# Reading a nanobody interface through its variants: Regulator of SigK

The target is Regulator of SigK from Bacteroidota, possibly one domain of the full protein: MNISEYISSGILEAYVLGELAPHERADVEKNLAQYAELRQELALIEEAQEKLFLQTAIAPPATAKAQLLERINGAQRGKVVQLQPDRSLRAWKLAVAASVAIALIASYLAYDYRTKWKSTASDLSTLIAQNQRIAQDYGQVNQRMDRIERDMKVMNNPEFKRVMMKGTGNAPDAMTYVYWNEASREVYLSIQRMRSLARDNQYQLWAIIDGKPVDAGMFDGNEEGLIKMKDIGKGATTFAVTVEPKGGKSSPSLETMQTAGNVEKG

The starting nanobody, numbered sequentially rather than by an antibody scheme: QVQLQESGGGLVQAGGSLRLSCKASGISVSTNDMTWYRQAPGKERELVALILSFGLAGTVDSVKGRFTISRDNVQNTVYLEMNNLKPEDTAVYYCNAYDPDILESYWGQGTQVTVSS

Structure prediction before any mutation:
Amino acid sequence: MNISEYISSGILEAYVLGELAPHERADVEKNLAQYAELRQELALIEEAQEKLFLQTAIAPPATAKAQLLERINGAQRGKVVQLQPDRSLRAWKLAVAASVAIALIASYLAYDYRTKWKSTASDLSTLIAQNQRIAQDYGQVNQRMDRIERDMKVMNNPEFKRVMMKGTGNAPDAMTYVYWNEASREVYLSIQRMRSLARDNQYQLWAIIDGKPVDAGMFDGNEEGLIKMKDIGKGATTFAVTVEPKGGKSSPSLETMQTAGNVEKG
Amino acid sequence: QVQLQESGGGLVQAGGSLRLSCKASGISVSTNDMTWYRQAPGKERELVALILSFGLAGTVDSVKGRFTISRDNVQNTVYLEMNNLKPEDTAVYYCNAYDPDILESYWGQGTQVTVSS
């Protein structure tokens, strides 16, 4: 049996209203005995109908009011001689009744308005918090876009020589690029793929000038975008990356070489 | 089929010289990164010298000045010239080729170098 389809058919509502034929009613009662989900839904339907009837019963019938007014009018003939009008007592009772009715209506409206106001204020607070979070996210994206724009200016500048540095046998999956402006001596490093290192180690970039390695700076391998490295003067023919102890060395550890690349003559 | 054939090992007295050869077939030494490794008894294999496909060559500090790596592209052979040999240089020497374009690595069978005191 598909419980969800049975509930959505409206047959339980018809059962509550007494609109089913006897055999249909018997079928519904059999299913109610077998399935707790149907009993739960029936209770919700009965509760909703009860609430609807209570909401429509705002004021009592006027019968008790009419009886009270009739007694007051009939009882005052012979004793209150013309000097003490009974009408002020009757008017005062009507004013009290009207005041009570207005107070009940005002109390209901005040309660209903208060609950709607609290719900709306809560919804507004939630939306404000979400808006602030979205604005923060846009700020982070804009900062990343500004960094990408600066890096693209370097990479598209023809004065920067691009050196592809392929992985060696020690790090076959590694790849880096060096962007080197020989005139300005600026060196930037781009990491395409490099593995994480133990915390006691760093990568070190080297430039080979006249066959001798020159330190070009340290990096950790997790940096995004272009990394500014040490300035390297004229005559660099090769760039290489090794793994060195944190702080670097004065000469490269060839056994740890990760990437290397030749500067193409332009 | 790729093959690396080491030769030139043997027994030599301390202070002597040997020239190891690694002849490649099925690959070119000019397009591969070529490396010499050694493994002494009871020790891990260690890098000794390398020559990259674009010509950068070097040796580790422990053998700097004594060992020289070179390449003959016509004969498709890489050499390790070992001079002033010491007993601590005793090991099996292995040739390795690494192709950085296809990410493939190849090993030779090794050649024994023994330096007597």

Every structure and outcome here is a model prediction, not an experimental measurement.

## 1. Pro100Phe

Pro100Phe, in the binder's CDR3, is strongly disfavored by the calculation. In the starting design, our first incumbent, Pro100 rests against target Lys166. With phenylalanine there, the model finds no reliable binding arrangement. Proline restrains the backbone and takes little room, so the change may both loosen the loop and crowd the interface.

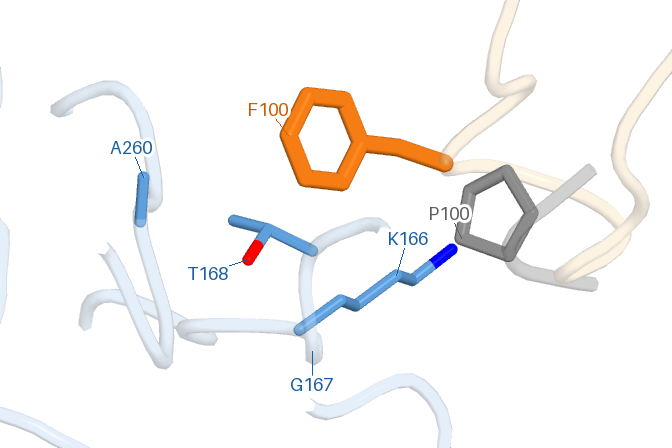
Pro100Phe near target Lys166, Thr168 and Ala260, with the old side chain gray, the new one orange and target residues blue. These views use one predicted model apiece and draw its polar contacts as dashes; only those that persist from model to model count as bonds in the text.

## 2. Phe54His + Tyr98His + Leu103Ile

Phe54His + Tyr98His + Leu103Ile gives a large predicted loss. In the incumbent, Phe54 in CDR2 lies against target Thr238, Ala260, Gly261 and Asn262. In CDR3, Tyr98 covers the target's Thr168, Gly169 and Pro172, while Leu103 only grazes its Pro172 and Asp173. The variant cannot be placed with confidence. Trading two broad rings for smaller, more polar ones may weaken both patches, though the three effects cannot be separated.

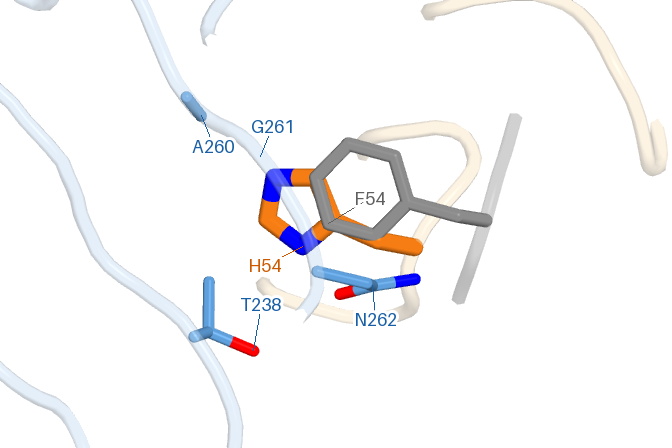
Phe54His beside target Thr238, Ala260, Gly261 and Asn262.

## 3. Leu50Ile + Phe54Gln + Gly58Glu

With Leu50Ile + Phe54Gln + Gly58Glu, all in CDR2, predicted binding is sharply reduced. Binder Leu50 and Gly58 sit at the fringe of target Leu254, and the variant's position on the target is uncertain. Glutamine gives up the ring at 54, and glutamate brings a charge near a hydrophobic side chain. Either could be costly.

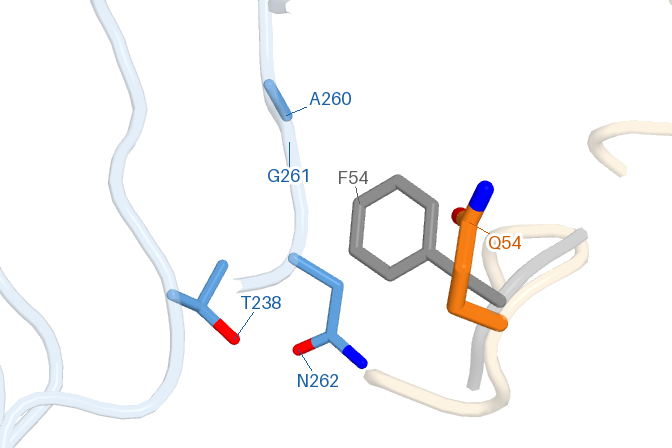
Phe54Gln, overlaid on the incumbent's pose, with target Thr238, Ala260, Gly261 and Asn262.

## 4. Leu50Val + Gly58Val + Thr59Ile

Leu50Val + Gly58Val + Thr59Ile is expected to be a much weaker binder. All three original CDR2 residues lightly brush target Leu254, and no dependable complex emerges once they are replaced. Valine and isoleucine branch close to the backbone, so they may put bulk where this surface has little room for it.

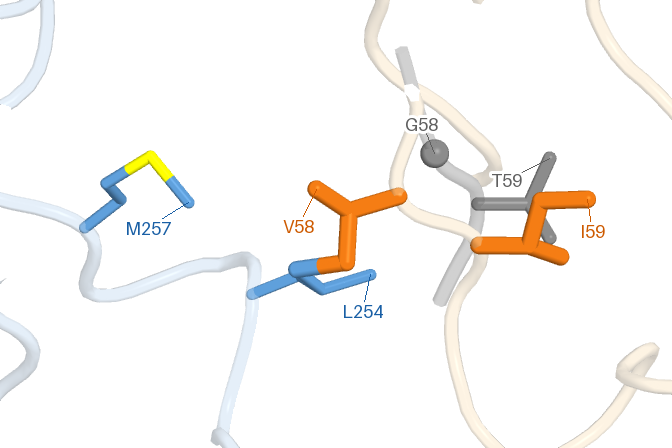
Gly58Val and Thr59Ile near target Leu254 and Met257.

## 5. Phe54Tyr

The predicted effect of Phe54Tyr is strongly negative. A single added hydroxyl leaves the model unsure how the proteins meet. This suggests that the ring fits closely against target Thr238 and Ala260 to Asn262, with no space or hydrogen-bond partner for a polar tip.

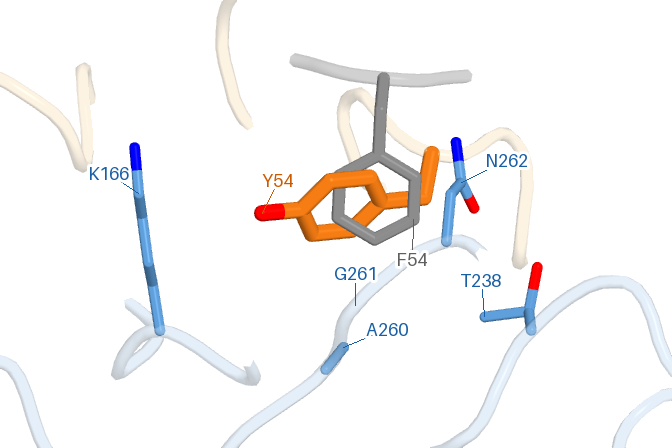
Tyrosine replacing binder Phe54, with target Lys166, Thr238, Ala260, Gly261 and Asn262.

## 6. Tyr98Leu

Tyr98Leu brings a large predicted loss. The tyrosine lies along the target loop carrying Thr168, Gly169 and Pro172, whereas the leucine variant has no well-defined docking. Glycine leaves the backbone exposed, and a flat ring probably covers such a surface better than a branched aliphatic chain.

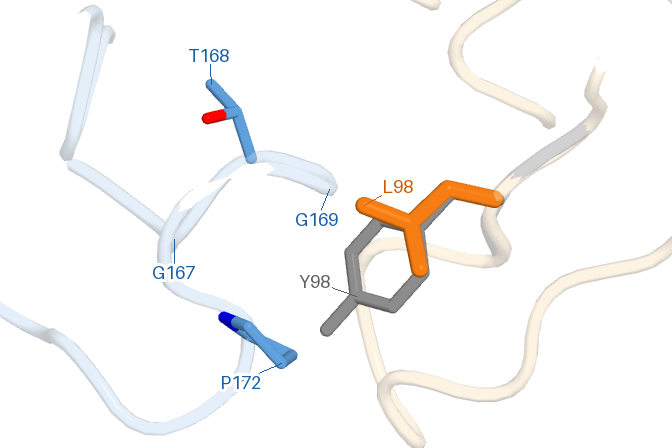
Tyr98Leu, superimposed on the incumbent's pose, with target Gly167, Thr168, Gly169 and Pro172.

## 7. Leu56Met + Tyr98Trp + Asp101Ala

The calculation heavily disfavors Leu56Met + Tyr98Trp + Asp101Ala. In the incumbent, Leu56 in CDR2 contacts target Thr238 and Met257, and Asp101 in CDR3 forms a salt bridge with target Lys166. Alanine cannot make that bridge, and tryptophan may be too large at 98. The modelled complex is too uncertain to show which change matters most.

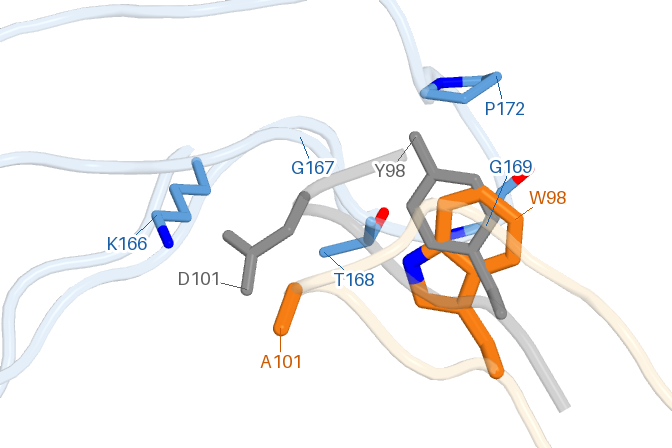
Tyr98Trp and Asp101Ala along the target stretch from Lys166 to Pro172.

## 8. Leu103Arg

Leu103Arg is strongly favored by the calculation. Where leucine only skims target Pro172 and Asp173, arginine forms a salt bridge with Asp173. It also comes close to the positively charged target Arg193, but the new pairing apparently outweighs any repulsion. A marginal contact becomes a specific one, and this variant takes over as the incumbent.

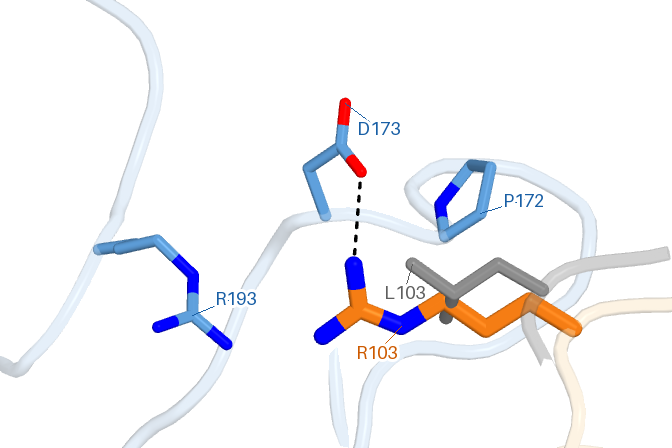
Leu103Arg with target Pro172, Asp173 and Arg193.

## 9. Leu50Arg + Leu52Phe + Leu56Asn

Leu50Arg + Leu52Phe + Leu56Asn lowers predicted binding greatly. In the new incumbent, Leu50 leans on target Leu254, Leu56 meets target Ile208 and Met257, and Leu52 sits at the edge of target Met257 and Ala260. The variant yields no trustworthy complex. Charged and polar groups probably suit this hydrophobic patch poorly, and the larger ring at 52 may add crowding.

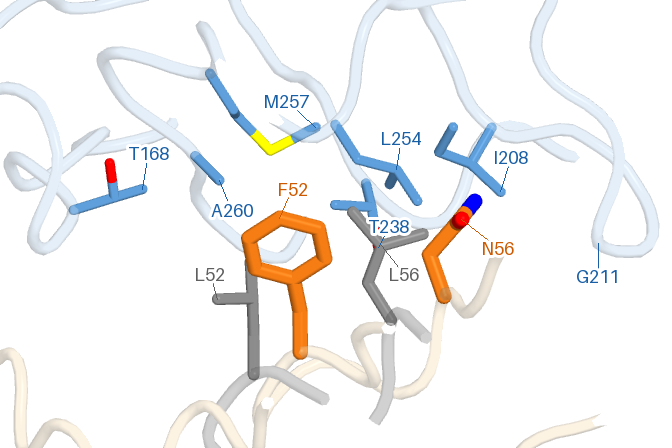
Leu56Asn and Leu52Phe, with target residues including Ile208, Leu254, Met257 and Ala260.

## 10. Phe54Trp

For Phe54Trp, the predicted loss is large. Tryptophan still reaches target Thr238, Ala260 and Asn262, but loses phenylalanine's contact with Gly261. As with tyrosine, enlarging the ring seems to spoil a close fit.

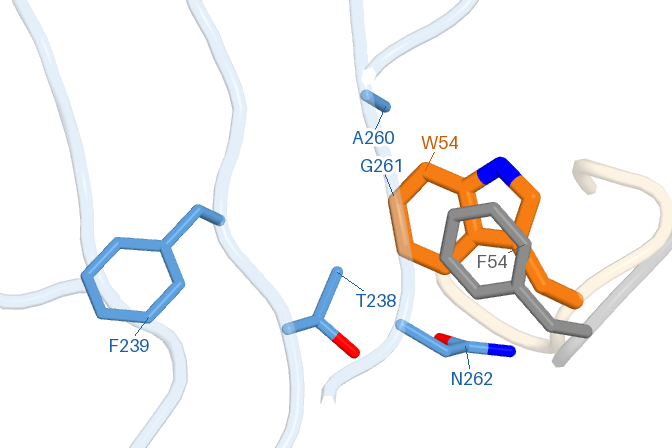
Phe54Trp among target Thr238, Phe239, Ala260, Gly261 and Asn262.

## 11. Asp33Asn + Leu56Tyr + Gly58Val

Asp33Asn + Leu56Tyr + Gly58Val is expected to bind far more weakly. Binder Asp33, in CDR1, has only a glancing contact with target Thr168, while the other two positions face the target's Ile208, Met257 and Leu254. The model settles on no convincing arrangement. Valine at 58 also appears in variant 4, which makes it a suspect, though it is never tested alone.

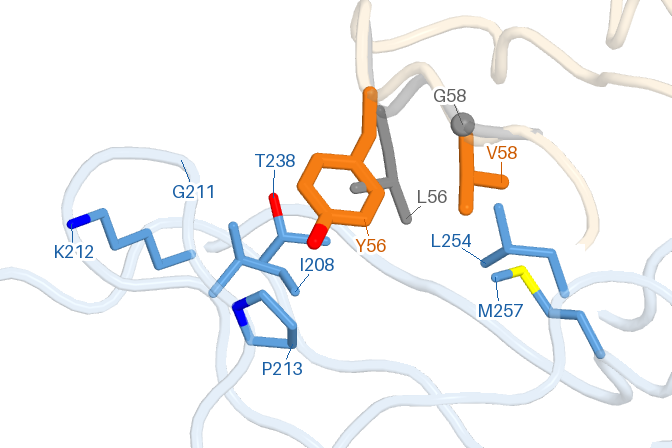
Leu56Tyr and Gly58Val, laid onto the incumbent's pose, near target Ile208, Pro213, Thr238, Leu254 and Met257.

## 12. Leu56Tyr + Gly58Ala + Asp99Asn

Leu56Tyr + Gly58Ala + Asp99Asn gives a predicted gain. Tyr56 keeps the contact with target Ile208 and trades Met257 for Thr238. Alanine's methyl group settles against target Leu254, which glycine hardly reaches. Position 99, in CDR3, has no persistent target contact before or after.

Neighboring contacts shift too. Binder framework residue Leu47 gains target Leu254, and binder Asp61 exchanges a salt bridge with target Lys249 for a hydrogen bond to Ser251. Contact with target Pro172 passes from binder Tyr98 to Arg103, and binder Val60 leaves target Glu255.

No single change can take the credit, but tyrosine at 56 is evidently acceptable in this setting, so it is unlikely to explain variant 11 by itself. All three changes join Arg103 in the incumbent.

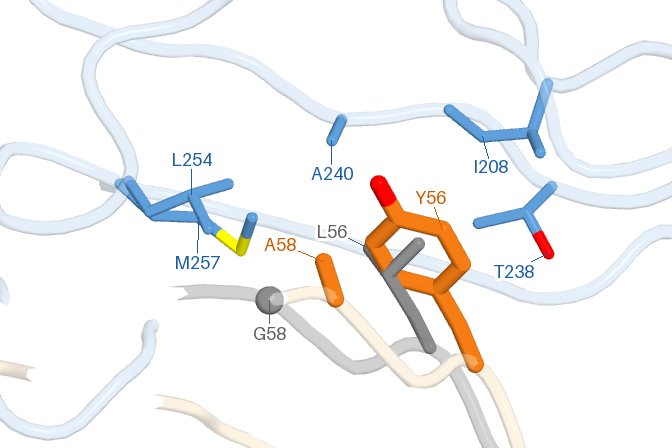
Leu56Tyr and Gly58Ala with target Ile208, Thr238, Ala240, Leu254 and Met257.

## 13. Tyr98Val

Tyr98Val has a strongly negative predicted effect. Tyrosine covers target Thr168 and Gly169, while valine makes no lasting target contact, probably because it is too short. Binder Leu50 gains contact with target Leu254, and Arg103 moves away from target Arg193, but neither shift makes up for the loss.

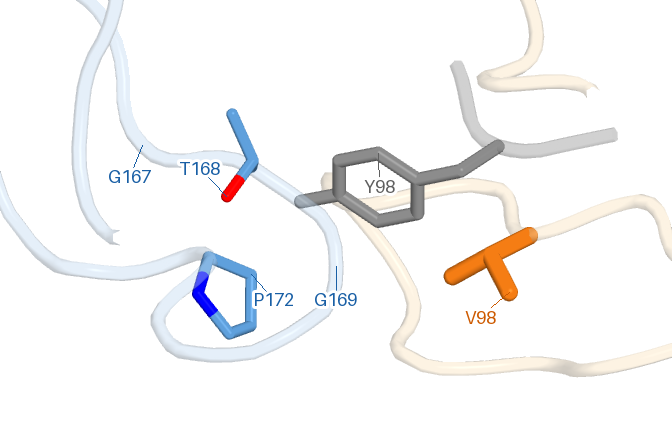
Tyr98Val facing target Gly167, Thr168, Gly169 and Pro172.

## 14. Ala58Met + Asp101Tyr + Arg103His

Predicted binding falls steeply with Ala58Met + Asp101Tyr + Arg103His. Met58 extends beyond target Leu254 to Pro213 and Pro252. Tyr101 touches target Lys166 but cannot pair with its charge. His103 preserves arginine's contact with target Pro172, including a hydrogen bond to its backbone, yet loses the bridge to Asp173. Removing both salt bridges is a plausible cause, although the bulk of methionine may also contribute.

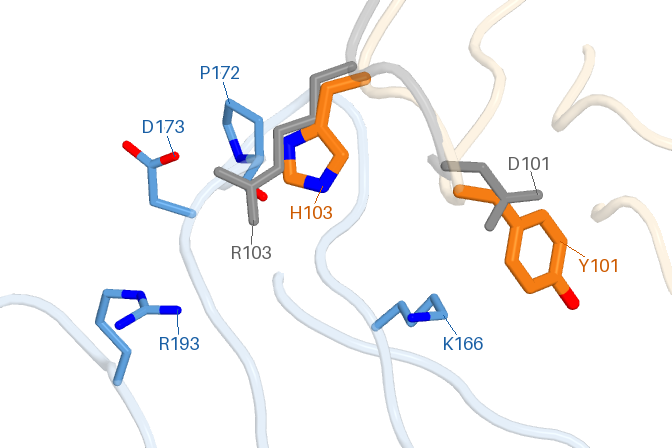
Arg103His and Asp101Tyr with target Lys166, Pro172, Asp173 and Arg193.

## 15. Phe54Lys

Phe54Lys is disfavored by the calculation, though less severely than the other changes at this position. Lysine keeps target Gly261 and Asn262 and adds a backbone hydrogen bond with Asn262, but gives up Thr238 and Ala260. Binder Tyr56 also loses target Thr238, and Asp61 its bond to target Ser251, while Leu50 gains target Leu254. A flexible chain may avoid the crowding of a larger ring without replacing phenylalanine's nonpolar face.

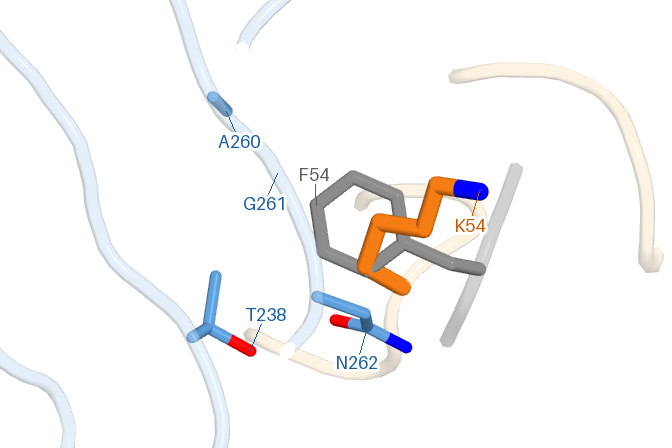
Phe54Lys alongside target Thr238, Ala260, Gly261 and Asn262.

## 16. Tyr98Phe

Tyr98Phe leaves predicted binding essentially unchanged. Phenylalanine retains target Thr168 and Gly169 and also reaches Pro172. Set beside the leucine and valine results, this suggests that the ring matters and the hydroxyl is dispensable. The incumbent keeps Tyr98.

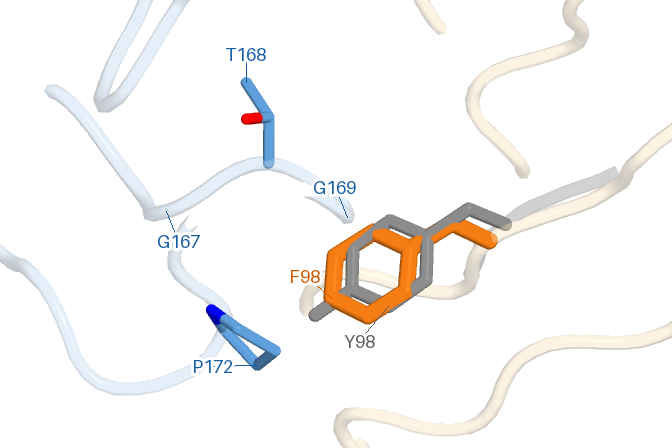
Tyr98Phe against target Gly167, Thr168, Gly169 and Pro172.

## The resulting design

Variant 12 is the best overall. It carries Leu56Tyr + Gly58Ala + Asp99Asn + Leu103Arg, has a confidently modelled interface, and is expected to be a much stronger binder than the starting design.

Its sequence: QVQLQESGGGLVQAGGSLRLSCKASGISVSTNDMTWYRQAPGKERELVALILSFGYAATVDSVKGRFTISRDNVQNTVYLEMNNLKPEDTAVYYCNAYNPDIRESYWGQGTQVTVSS

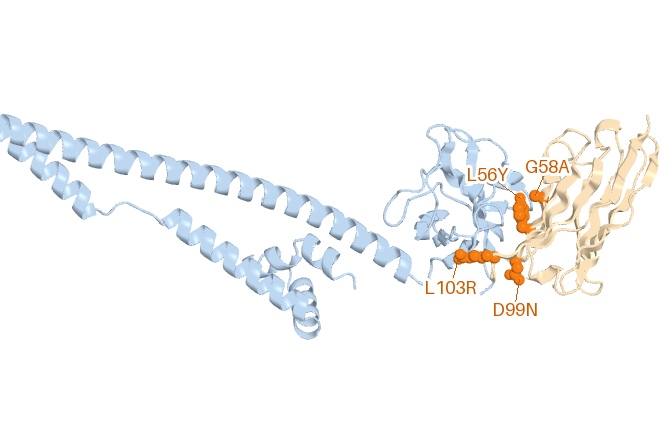
The whole final complex, with the target pale blue, the binder pale orange and side chains that differ from the start as orange spheres.

## What this target wants from a binder

The predictions favor two aromatic anchors. Binder position 54 does best with phenylalanine against target Thr238 and Ala260 to Asn262. Position 98 takes tyrosine or phenylalanine over target Thr168 and Gly169.

They also favor complementary charges in CDR3. Arg103, opposite target Asp173, is the only gain traced to a single change. Asp101, opposite target Lys166, looks worth keeping, although it is only replaced alongside other changes.

Around target Ile208 and Leu254, the preferred design uses Tyr56, a small Ala58 and framework Leu47, with Asp61 hydrogen bonding to target Ser251. Tyr56 and Ala58 are supported only as a set with Asn99.

The calculations argue against enlarging the ring at 54 or making that position polar, putting leucine or valine at 98, and replacing Pro100 with phenylalanine. With less certainty, they also discourage residues larger than alanine at 58, charged or polar substitutes for the CDR2 leucines that face the hydrophobic patch, and giving up the CDR3 salt bridges.